What must a protein offer to hold on to this part of CcmA, a cell shape determination protein from a Gammaproteobacteria bacterium? The site is built largely from strands, so it presents backbone groups that want hydrogen-bond partners. Between them lies a mixed surface: oily side chains such as L102, I103, M105, V107 and L115, set among the acids E87, E104 and E110. A binder has to satisfy the backbone, cover the oily patches and answer the negative charge, all at once.

The binder is a 75-residue miniprotein. Every structure and outcome below is a prediction model's reading of the interface, not a laboratory result.

Target sequence: MIGRGKKTRTARVDTVIGKTTSITGDLNFDGSLHVEGTIVGNVKSSSDENSTLVLDEDGMIEGEIDVANIIINGTVLGNIHSRGHAELMAKARIKGTVYYNLIEMAVGSEVNGNLVHSQEEQLGSVEYLDTGSNSETKS

Starting binder sequence: MKLVSLVISQGEDEDGDPDIQTVNLKFTFDDGSVYDVKAKLDLDDPDGPSERDYDDAPEEVRKIILSSPFKIRPN

The predicted pose of the binder on its target:
């Protein structure tokens, strides 16, 4: 059986931070950012739902990540907010909380922190609706 | 209780089926409790259903592994 036709990973690369590069400071980008080096600072994409951060196995980001789509195979020290699709590959090592909409974790990946689905961030709203109007609990 | 670690590792091959990958999910919580959950992934349909042994898992674990937004990718 040949595979399912196509892989839906990021099709292009707009920016590459090479393995020997170290950045201190916040980074904003659009499109696709590939990180093979080190960033100490926050990494944010604009409001583009197709923006993708790819962190290579040798890459490290220390700071807050706020990017729609992520593919992590390296080290993150800080929290991640992914509004689209988060993929944690086999060598992913995250220390912090991952806030996700859709998440795939590969065998070998590690999150040393919490995993929070976007619906859970609205627990107050959900609990408010779940009990219904004026009814007591069914118990 | 609050999740402080989730580690996904290769599990023991109980079936010998080359189309099935057994994985372990290790959940560690801030009160020191640890829960190991076994999952079986069909390598012919990695987006399809997987078996997960979670009957005794606390609600915090079940909320993660029962949600459709959470998937395990085979290697």
């Amino acid at each position: 059986m040949i595979g399912r036709g196509k892989k839906t990973r990021t099709a292009r690369v707009d920016t590459v931070i090479g393995k020997t590069t170290s950045i201190t400071g916040d980074l904003n980008f659009d499109g696709s950012l590939h990180v093979e080096g080190t960033i100490v600072g926050n990494v944010k994409s604009s409001s583009d739902e197709n923006s993708t951060l790819v962190l290579d196995e040798d890459g490290m980001i220390e700071g807050e990540i706020d990017v729609a789509n992520i593919i992590i195979n390296g080290t993150v020290l800080g929290n991640i907010h992914s509004r689209g699709h988060a993929e944690l590959m086999a060598k992913a090592r995250i220390k912090g909380t991952v806030y996700y909409n859709l998440i795939e974790m590969a065998v070998g990946s590690e999150v040393n922190g919490n995993l929070v689905h976007s619906q859970e961030e609205q627990l107050g709203s959900v609990e408010y609706l779940d009990t219904g109007s004026n009814s007591e609990t069914k118990s | 209780m609050k999740l402080v670690s989730l580690v996904i590792s290769q599990g023991e091959d109980e079936d010998g089926d080359p189309d099935i990958q057994t994985v372990n999910l290790k959940f560690t919580f801030d009160d020191g409790s640890v829960y190991d959950v076994k999952a079986k992934l069909d390598l012919d349909d990695p987006d399809g259903p997987s078996e997960r042994d979670y009957d005794d898992a606390p609600e915090e674990v079940r909320k993660i592994i029962l949600s459709s937004p959470f998937k395990i990718r085979p290697n």

In the starting model, binder strand 1 (residues 4 to 10) runs along target residues 107 to 113, and binder strand 5 (70 to 73) runs along 103 to 107. Each variant below is compared with the best design so far, which at first is this one.

### Variant 1: K2G + S9Q + V23S

On the binder, K2 lightly touches the target's N114, S9 brushes V107 and G108, and V23 rests against V107. Is the K2G + S9Q + V23S variant predicted to strengthen or weaken binding to the target?

Prediction: Predicted to weaken it, by a wide margin. The model settles on no reliable placement, so there are no new contacts to read. V23S may contribute by putting a polar group against oily V107, but the three substitutions can't be separated.

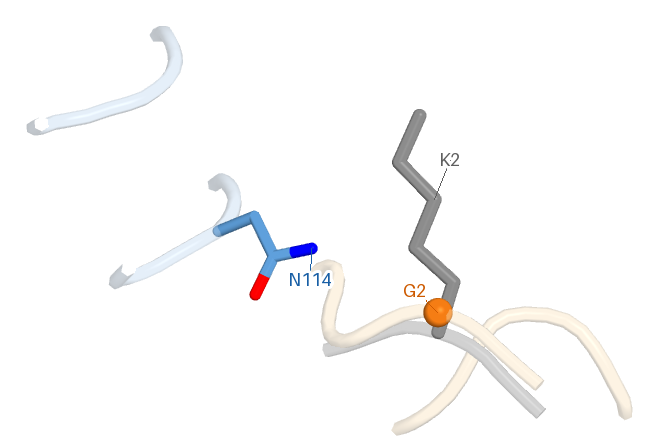
Close-up of K2G near the target's N114, with the old side chain gray, the new one orange and the target blue. Here and below, any dashes link polar atoms that lie close in one sampled model; the text goes by what most predictions agree on, which may be fewer bonds.

### Variant 2: K2R + I72Y

K2 grazes N114, and I72, on strand 5, makes slight contact with M105. Would the K2R + I72Y variant be preferred over the best design so far for engaging the target?

Prediction: No, the best design so far is expected to bind better. The variant's pose is too uncertain to show what R2 or Y72 touches. K2R keeps its charge, so the more polar tyrosine beside M105 is perhaps the likelier problem.

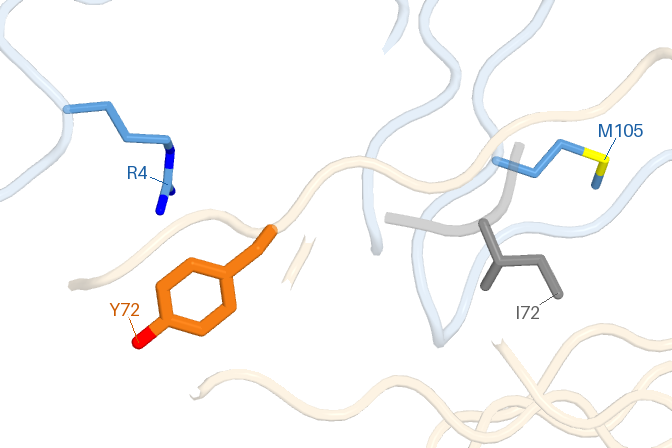
Close-up of I72Y, the variant laid onto the earlier design's pose, with target residues R4 and M105.

### Variant 3: L6F + P69G + R73Q

L6 covers M105 and L115, and its backbone hydrogen-bonds to V111. P69 lies against L102 and H117, with a backbone hydrogen bond to I103. R73 forms salt bridges with E87 and E104, also contacts M89 and A106, and pairs through its backbone with M105 and V107. Does L6F + P69G + R73Q leave predicted binding unchanged?

Prediction: No, predicted binding goes down sharply. No dependable pose emerges. One plausible cause is R73Q, which removes a positive charge facing two acids, though the trio is tested only together.

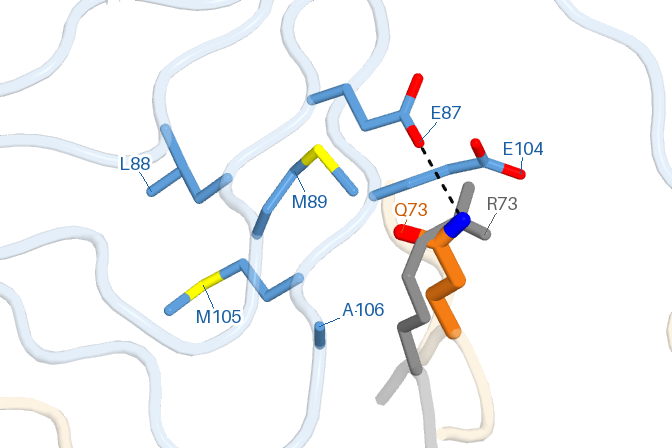
Close-up of R73Q with target residues E87, L88, M89, E104, M105 and A106.

### Variant 4: I64V + S67V + K71L

I64, on the helix, sits against L115. S67 just reaches Y100. K71 lies along E104, while its backbone hydrogen-bonds to I103 and M105. Is the I64V + S67V + K71L variant predicted to strengthen or weaken binding to the target?

Prediction: Predicted to weaken it, and by a lot. The model can't place the variant with confidence. K71L probably hurts, since it trades a positive charge beside E104 for an oily group, but the blame can't be assigned.

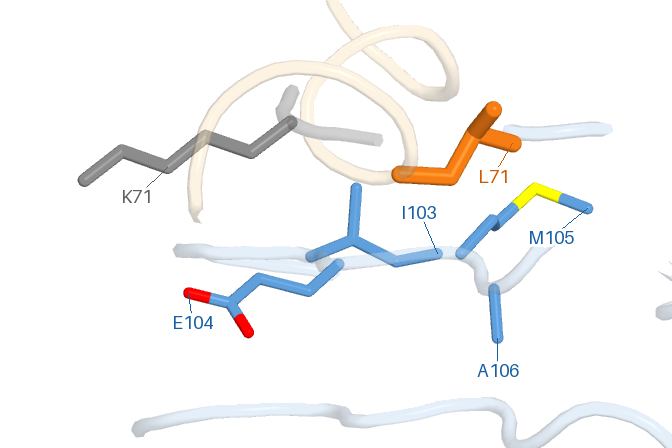
Close-up of K71L, the variant laid onto the earlier design's pose, with target residues I103, E104, M105 and A106.

### Variant 5: S5L + I64T + F70L

S5 hydrogen-bonds to N112, I64 sits against L115, and F70 covers I103 and M105. Would the S5L + I64T + F70L variant be preferred over the best design so far for engaging the target?

Prediction: No, the best design so far is predicted to bind far better. The new contacts remain unresolved. S5L puts an oily side chain where a polar one was bonded to N112, a likely mismatch, but its share of the loss is unknown.

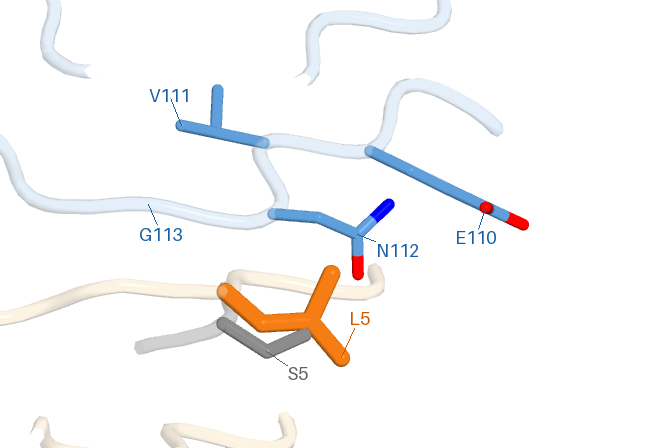
Close-up of S5L, the variant laid onto the earlier design's pose, with target residues E110, V111, N112 and G113.

### Variant 6: Q10D + I72T + R73L

Q10 brushes V107 and I72 brushes M105, while R73 holds its salt bridges to E87 and E104. Does Q10D + I72T + R73L leave predicted binding unchanged?

Prediction: No, predicted binding goes down. Here the model moves the binder elsewhere on the target: D10 comes near D30, T72 meets V13 and L73 meets V16. Losing the positive charge of R73 may loosen the hold on the original acidic site, though three substitutions changed together.

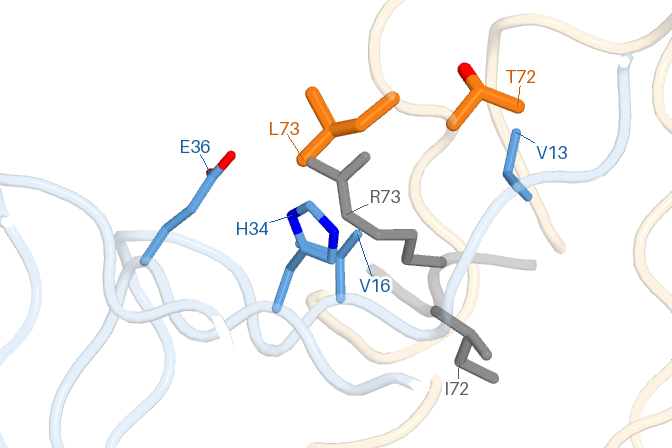
Close-up of R73L and I72T, the old binder laid onto the new pose, with target residues V13, V16, H34 and E36.

### Variant 7: L6A + K71R + R73K

L6 covers M105 and L115, K71 lies along E104, and R73 bridges E87 and E104. Is the L6A + K71R + R73K variant predicted to strengthen or weaken binding to the target?

Prediction: Predicted to weaken it, with a large drop. No trustworthy pose is available. Positive charge survives at both 71 and 73, so the smaller alanine, which offers M105 and L115 less oily surface, is a reasonable suspect; R73K can't be cleared either.

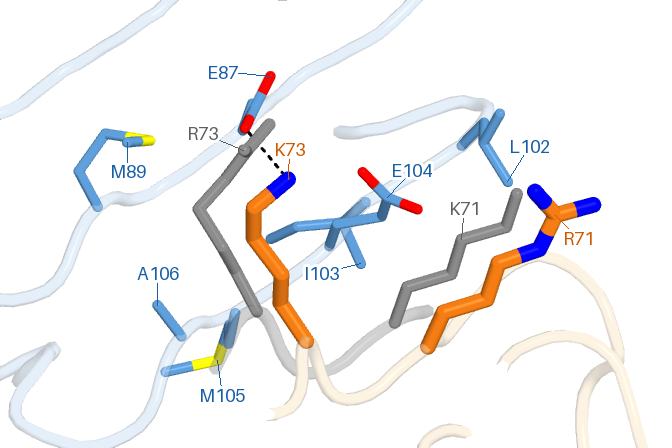
Close-up of R73K and K71R with target residues E87, M89, L102, I103, E104, M105 and A106.

### Variant 8: I8H + P69Q

I8 covers M105 and V107, and its backbone hydrogen-bonds to G108 and S109. P69 touches L102 and H117 and pairs through its backbone with I103. Would the I8H + P69Q variant be preferred over the best design so far for engaging the target?

Prediction: No, the best design so far is expected to bind much better. The model offers no firm interface for the variant. Histidine is more polar than isoleucine and probably suits the oily M105 and V107 poorly, although P69Q may also matter.

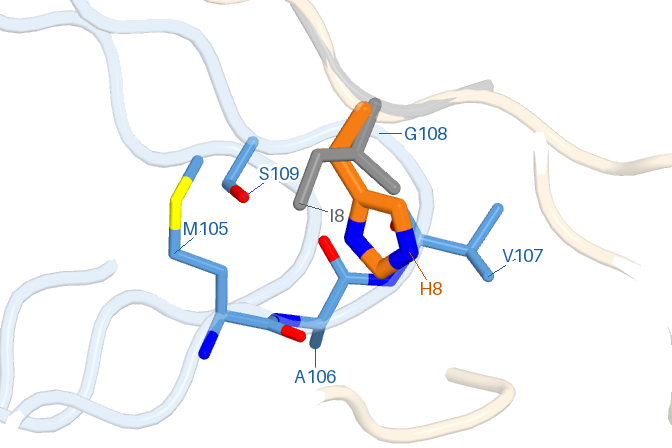
Close-up of I8H with target residues M105, A106, V107, G108 and S109.

### Variant 9: P69G + K71R

P69 lies against L102 and H117, with a backbone hydrogen bond to I103. K71 runs along E104, its backbone bonded to I103 and M105. Does P69G + K71R leave predicted binding unchanged?

Prediction: No, predicted binding goes up, and both substitutions are carried forward. G69 gives up the L102 and H117 contacts but keeps the backbone bond to I103; R71 keeps all of K71's contacts. Arginine preserves the positive charge beside E104, which likely helps the pair succeed. Each substitution also appeared in an earlier losing group, so their partners there now look more suspect.

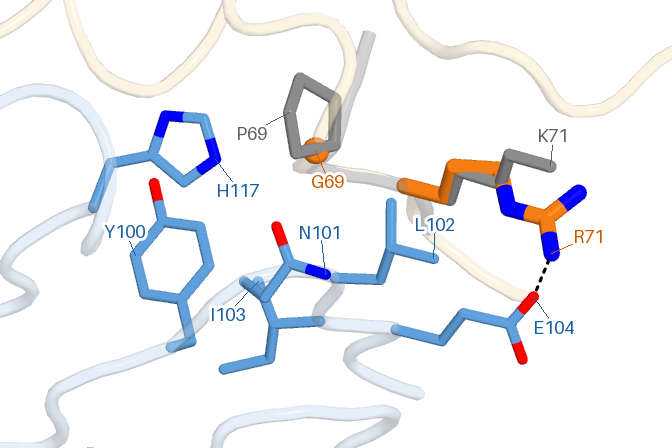
Close-up of P69G and K71R with target residues Y100, N101, L102, I103, E104 and H117.

### Variant 10: L3D + F70I

L3 rests on N114 and L115, and F70 covers I103 and M105. Is the L3D + F70I variant predicted to strengthen or weaken binding to the target?

Prediction: Predicted to weaken it substantially. The pose is not reliable enough to give new contacts. L3D places a negative charge beside oily L115, a probable penalty, while F70I also removes an aromatic ring; the two effects stay entangled.

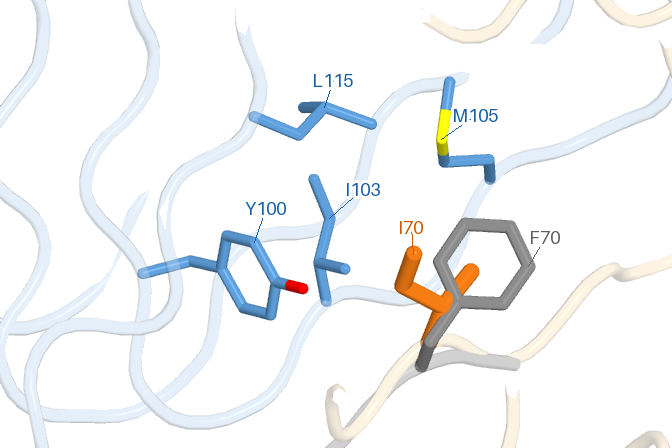
Close-up of F70I with target residues Y100, I103, M105 and L115.

### Variant 11: S5N + I8V

S5 hydrogen-bonds to N112. I8 covers M105 and V107, with its backbone bonded to G108 and S109. Would the S5N + I8V variant be preferred over the best design so far for engaging the target?

Prediction: Yes, it is predicted to bind better, and both substitutions are kept. N5 hydrogen-bonds to E110 instead of N112, and V8 adds A106 to its contacts while keeping the backbone bonds. Both positions keep their character, one polar and one oily, which may be why the change is accepted.

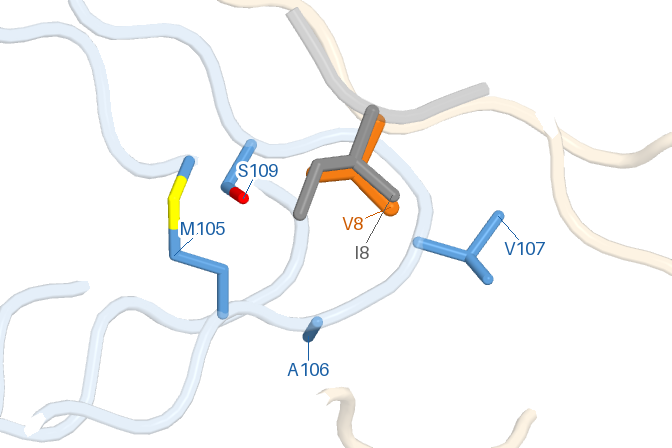
Close-up of I8V with target residues M105, A106, V107 and S109.

### Variant 12: L3A + V8S

In the current best design, L3 rests on N114, and V8 covers M105, A106 and V107. Does L3A + V8S leave predicted binding unchanged?

Prediction: No, predicted binding goes down sharply. The model loses its grip on the pose. Both substitutions shrink the binder's oily surface, a likely cost at this site, but their separate shares are unknown.

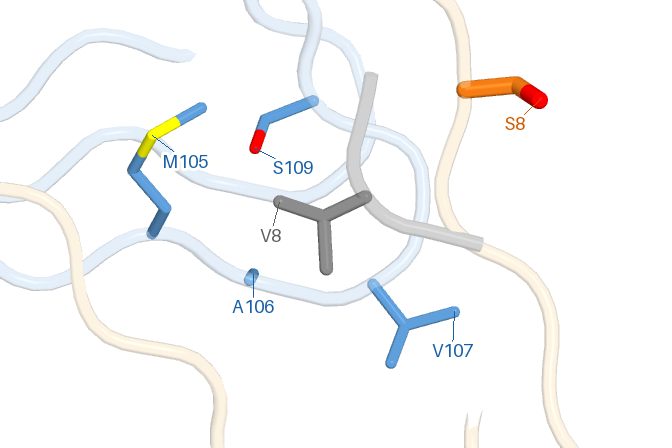
Close-up of V8S, the variant laid onto the earlier design's pose, with target residues M105, A106, V107 and S109.

### Variant 13: N5S + V8I + S9T

N5 hydrogen-bonds to E110, V8 covers M105, A106 and V107, and S9 grazes V107 and G108. The first two substitutions restore the starting residues. Is the N5S + V8I + S9T variant predicted to strengthen or weaken binding to the target?

Prediction: Predicted to weaken it. S5 returns to N112, I8 loses A106, and T9 only grazes V107. This agrees with the earlier gain from N5 and V8 together, though S9T may add to the loss.

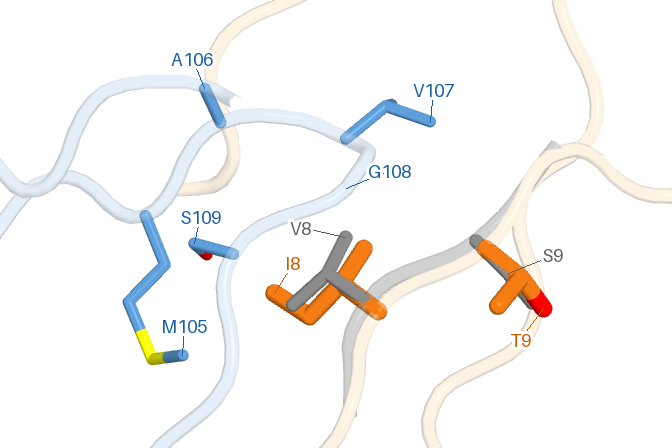
Close-up of V8I and S9T with target residues M105, A106, V107, G108 and S109.

### Variant 14: Q10L

Q10 only brushes V107, near where V23 also makes contact. Would the Q10L variant be preferred over the best design so far for engaging the target?

Prediction: No, the best design so far is predicted to bind better. L10 now sits firmly against V107, but V23 loses its own contact there. The oily leucine seems to replace one contact with another rather than add to it.

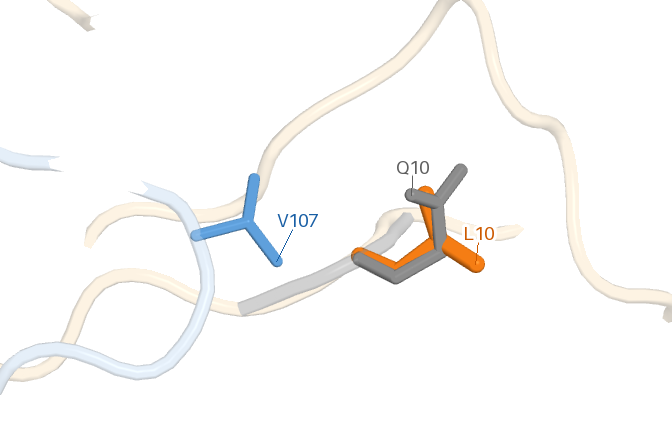
Close-up of Q10L with target residue V107.

### Variant 15: Q10L + V23A + G69A

Q10 brushes V107, V23 rests on it, and G69 has only its backbone hydrogen bond to I103. Does Q10L + V23A + G69A leave predicted binding unchanged?

Prediction: No, predicted binding goes up, and all three substitutions are carried forward. L10 and A23 each touch V107 lightly, A69 keeps the bond to I103 and gains H117, and N75 now meets A90. Q10L alone was unfavorable, so at least one companion probably matters; the smaller A23 may leave room for L10.

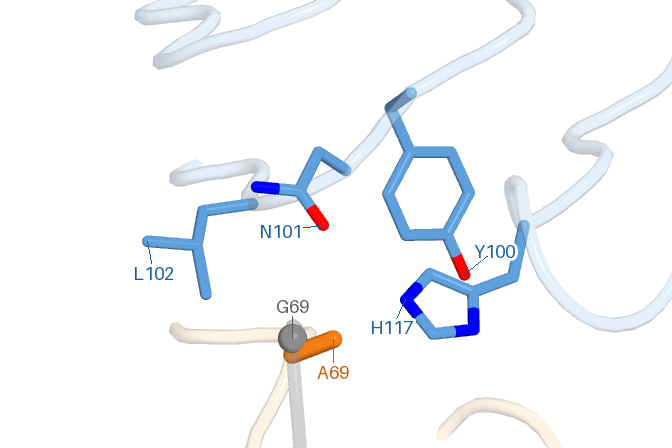
Close-up of G69A with target residues Y100, N101, L102 and H117.

### Variant 16: R52F

R52, on strand 4, has no steady contact with the target. Is the R52F variant predicted to strengthen or weaken binding to the target?

Prediction: Predicted to strengthen it, so F52 is kept. F52 doesn't steadily touch the target either. I72 gains contact with M105, but the contacts don't explain how a change at 52 would bring that about.

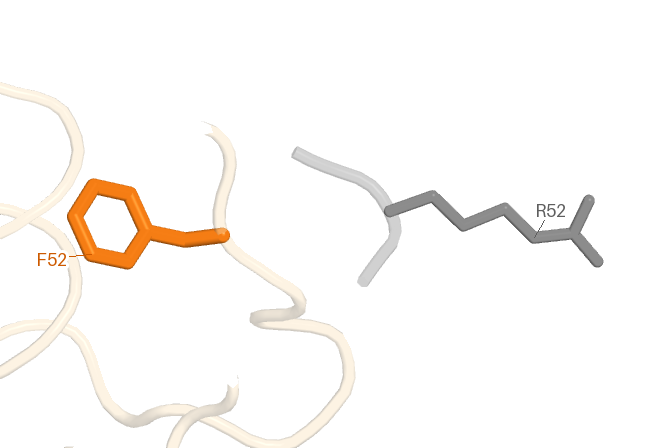
Close-up of R52F, the old binder laid onto the new pose, with no target residue close enough to be drawn.

### Which design finishes best?

The R52F variant does. Relative to the start it carries S5N, I8V, Q10L, V23A, R52F, P69A and K71R. It is predicted to bind far better than the starting design, with a confidently modeled interface.

Final binder sequence: MKLVNLVVSLGEDEDGDPDIQTANLKFTFDDGSVYDVKAKLDLDDPDGPSEFDYDDAPEEVRKIILSSAFRIRPN

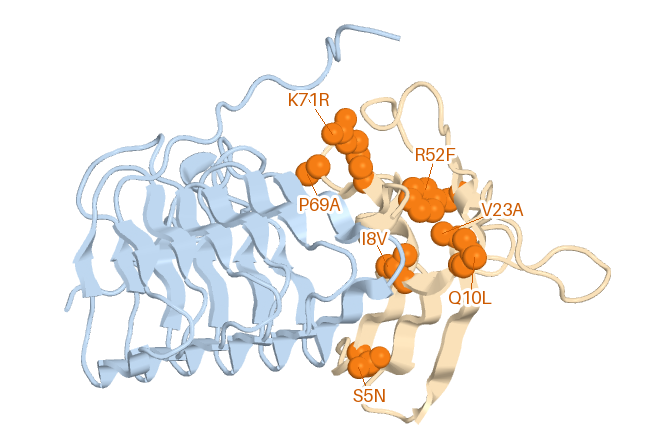
The whole final complex, target pale blue and binder pale orange, with side chains that differ from the start as orange spheres.

### What does this target want from a binder?

The predictions favor two strands that pair with the target's backbone: V4, L6 and V8 along G108 to G113, and A69, R71 and R73 along I103 to V107.

On that frame, they favor oily side chains at 3, 6, 8 and 70, facing L115, M105, V107 and I103. Polar, charged or smaller replacements at 3 and 8 fall in losing groups, apart from valine at 8, which belongs to a winning pair. At 6, both alanine and phenylalanine lose in company, as do leucine and isoleucine at 70, so leucine and phenylalanine respectively remain the safer choices.

Near E87 and E104, they favor positive charge. Arginine at 71 belongs to a winning pair, while leucine there sits in a losing group. At 73, glutamine, leucine and even lysine all appear in losing groups, so arginine is preferred, though never tested alone.

Position 5 seems to want a small polar residue able to reach E110 or N112. Position 69 tolerates glycine or alanine if the backbone bond to I103 survives. Positions 10 and 23 share V107 and are best chosen together: leucine at 10 loses alone but wins alongside alanine at 23 and 69.

What to avoid, on these predictions, is polar or acidic groups against the oily patch, and the loss of positive charge beside the acids. The benefit of F52 remains unexplained, so it is a poor basis for a general rule.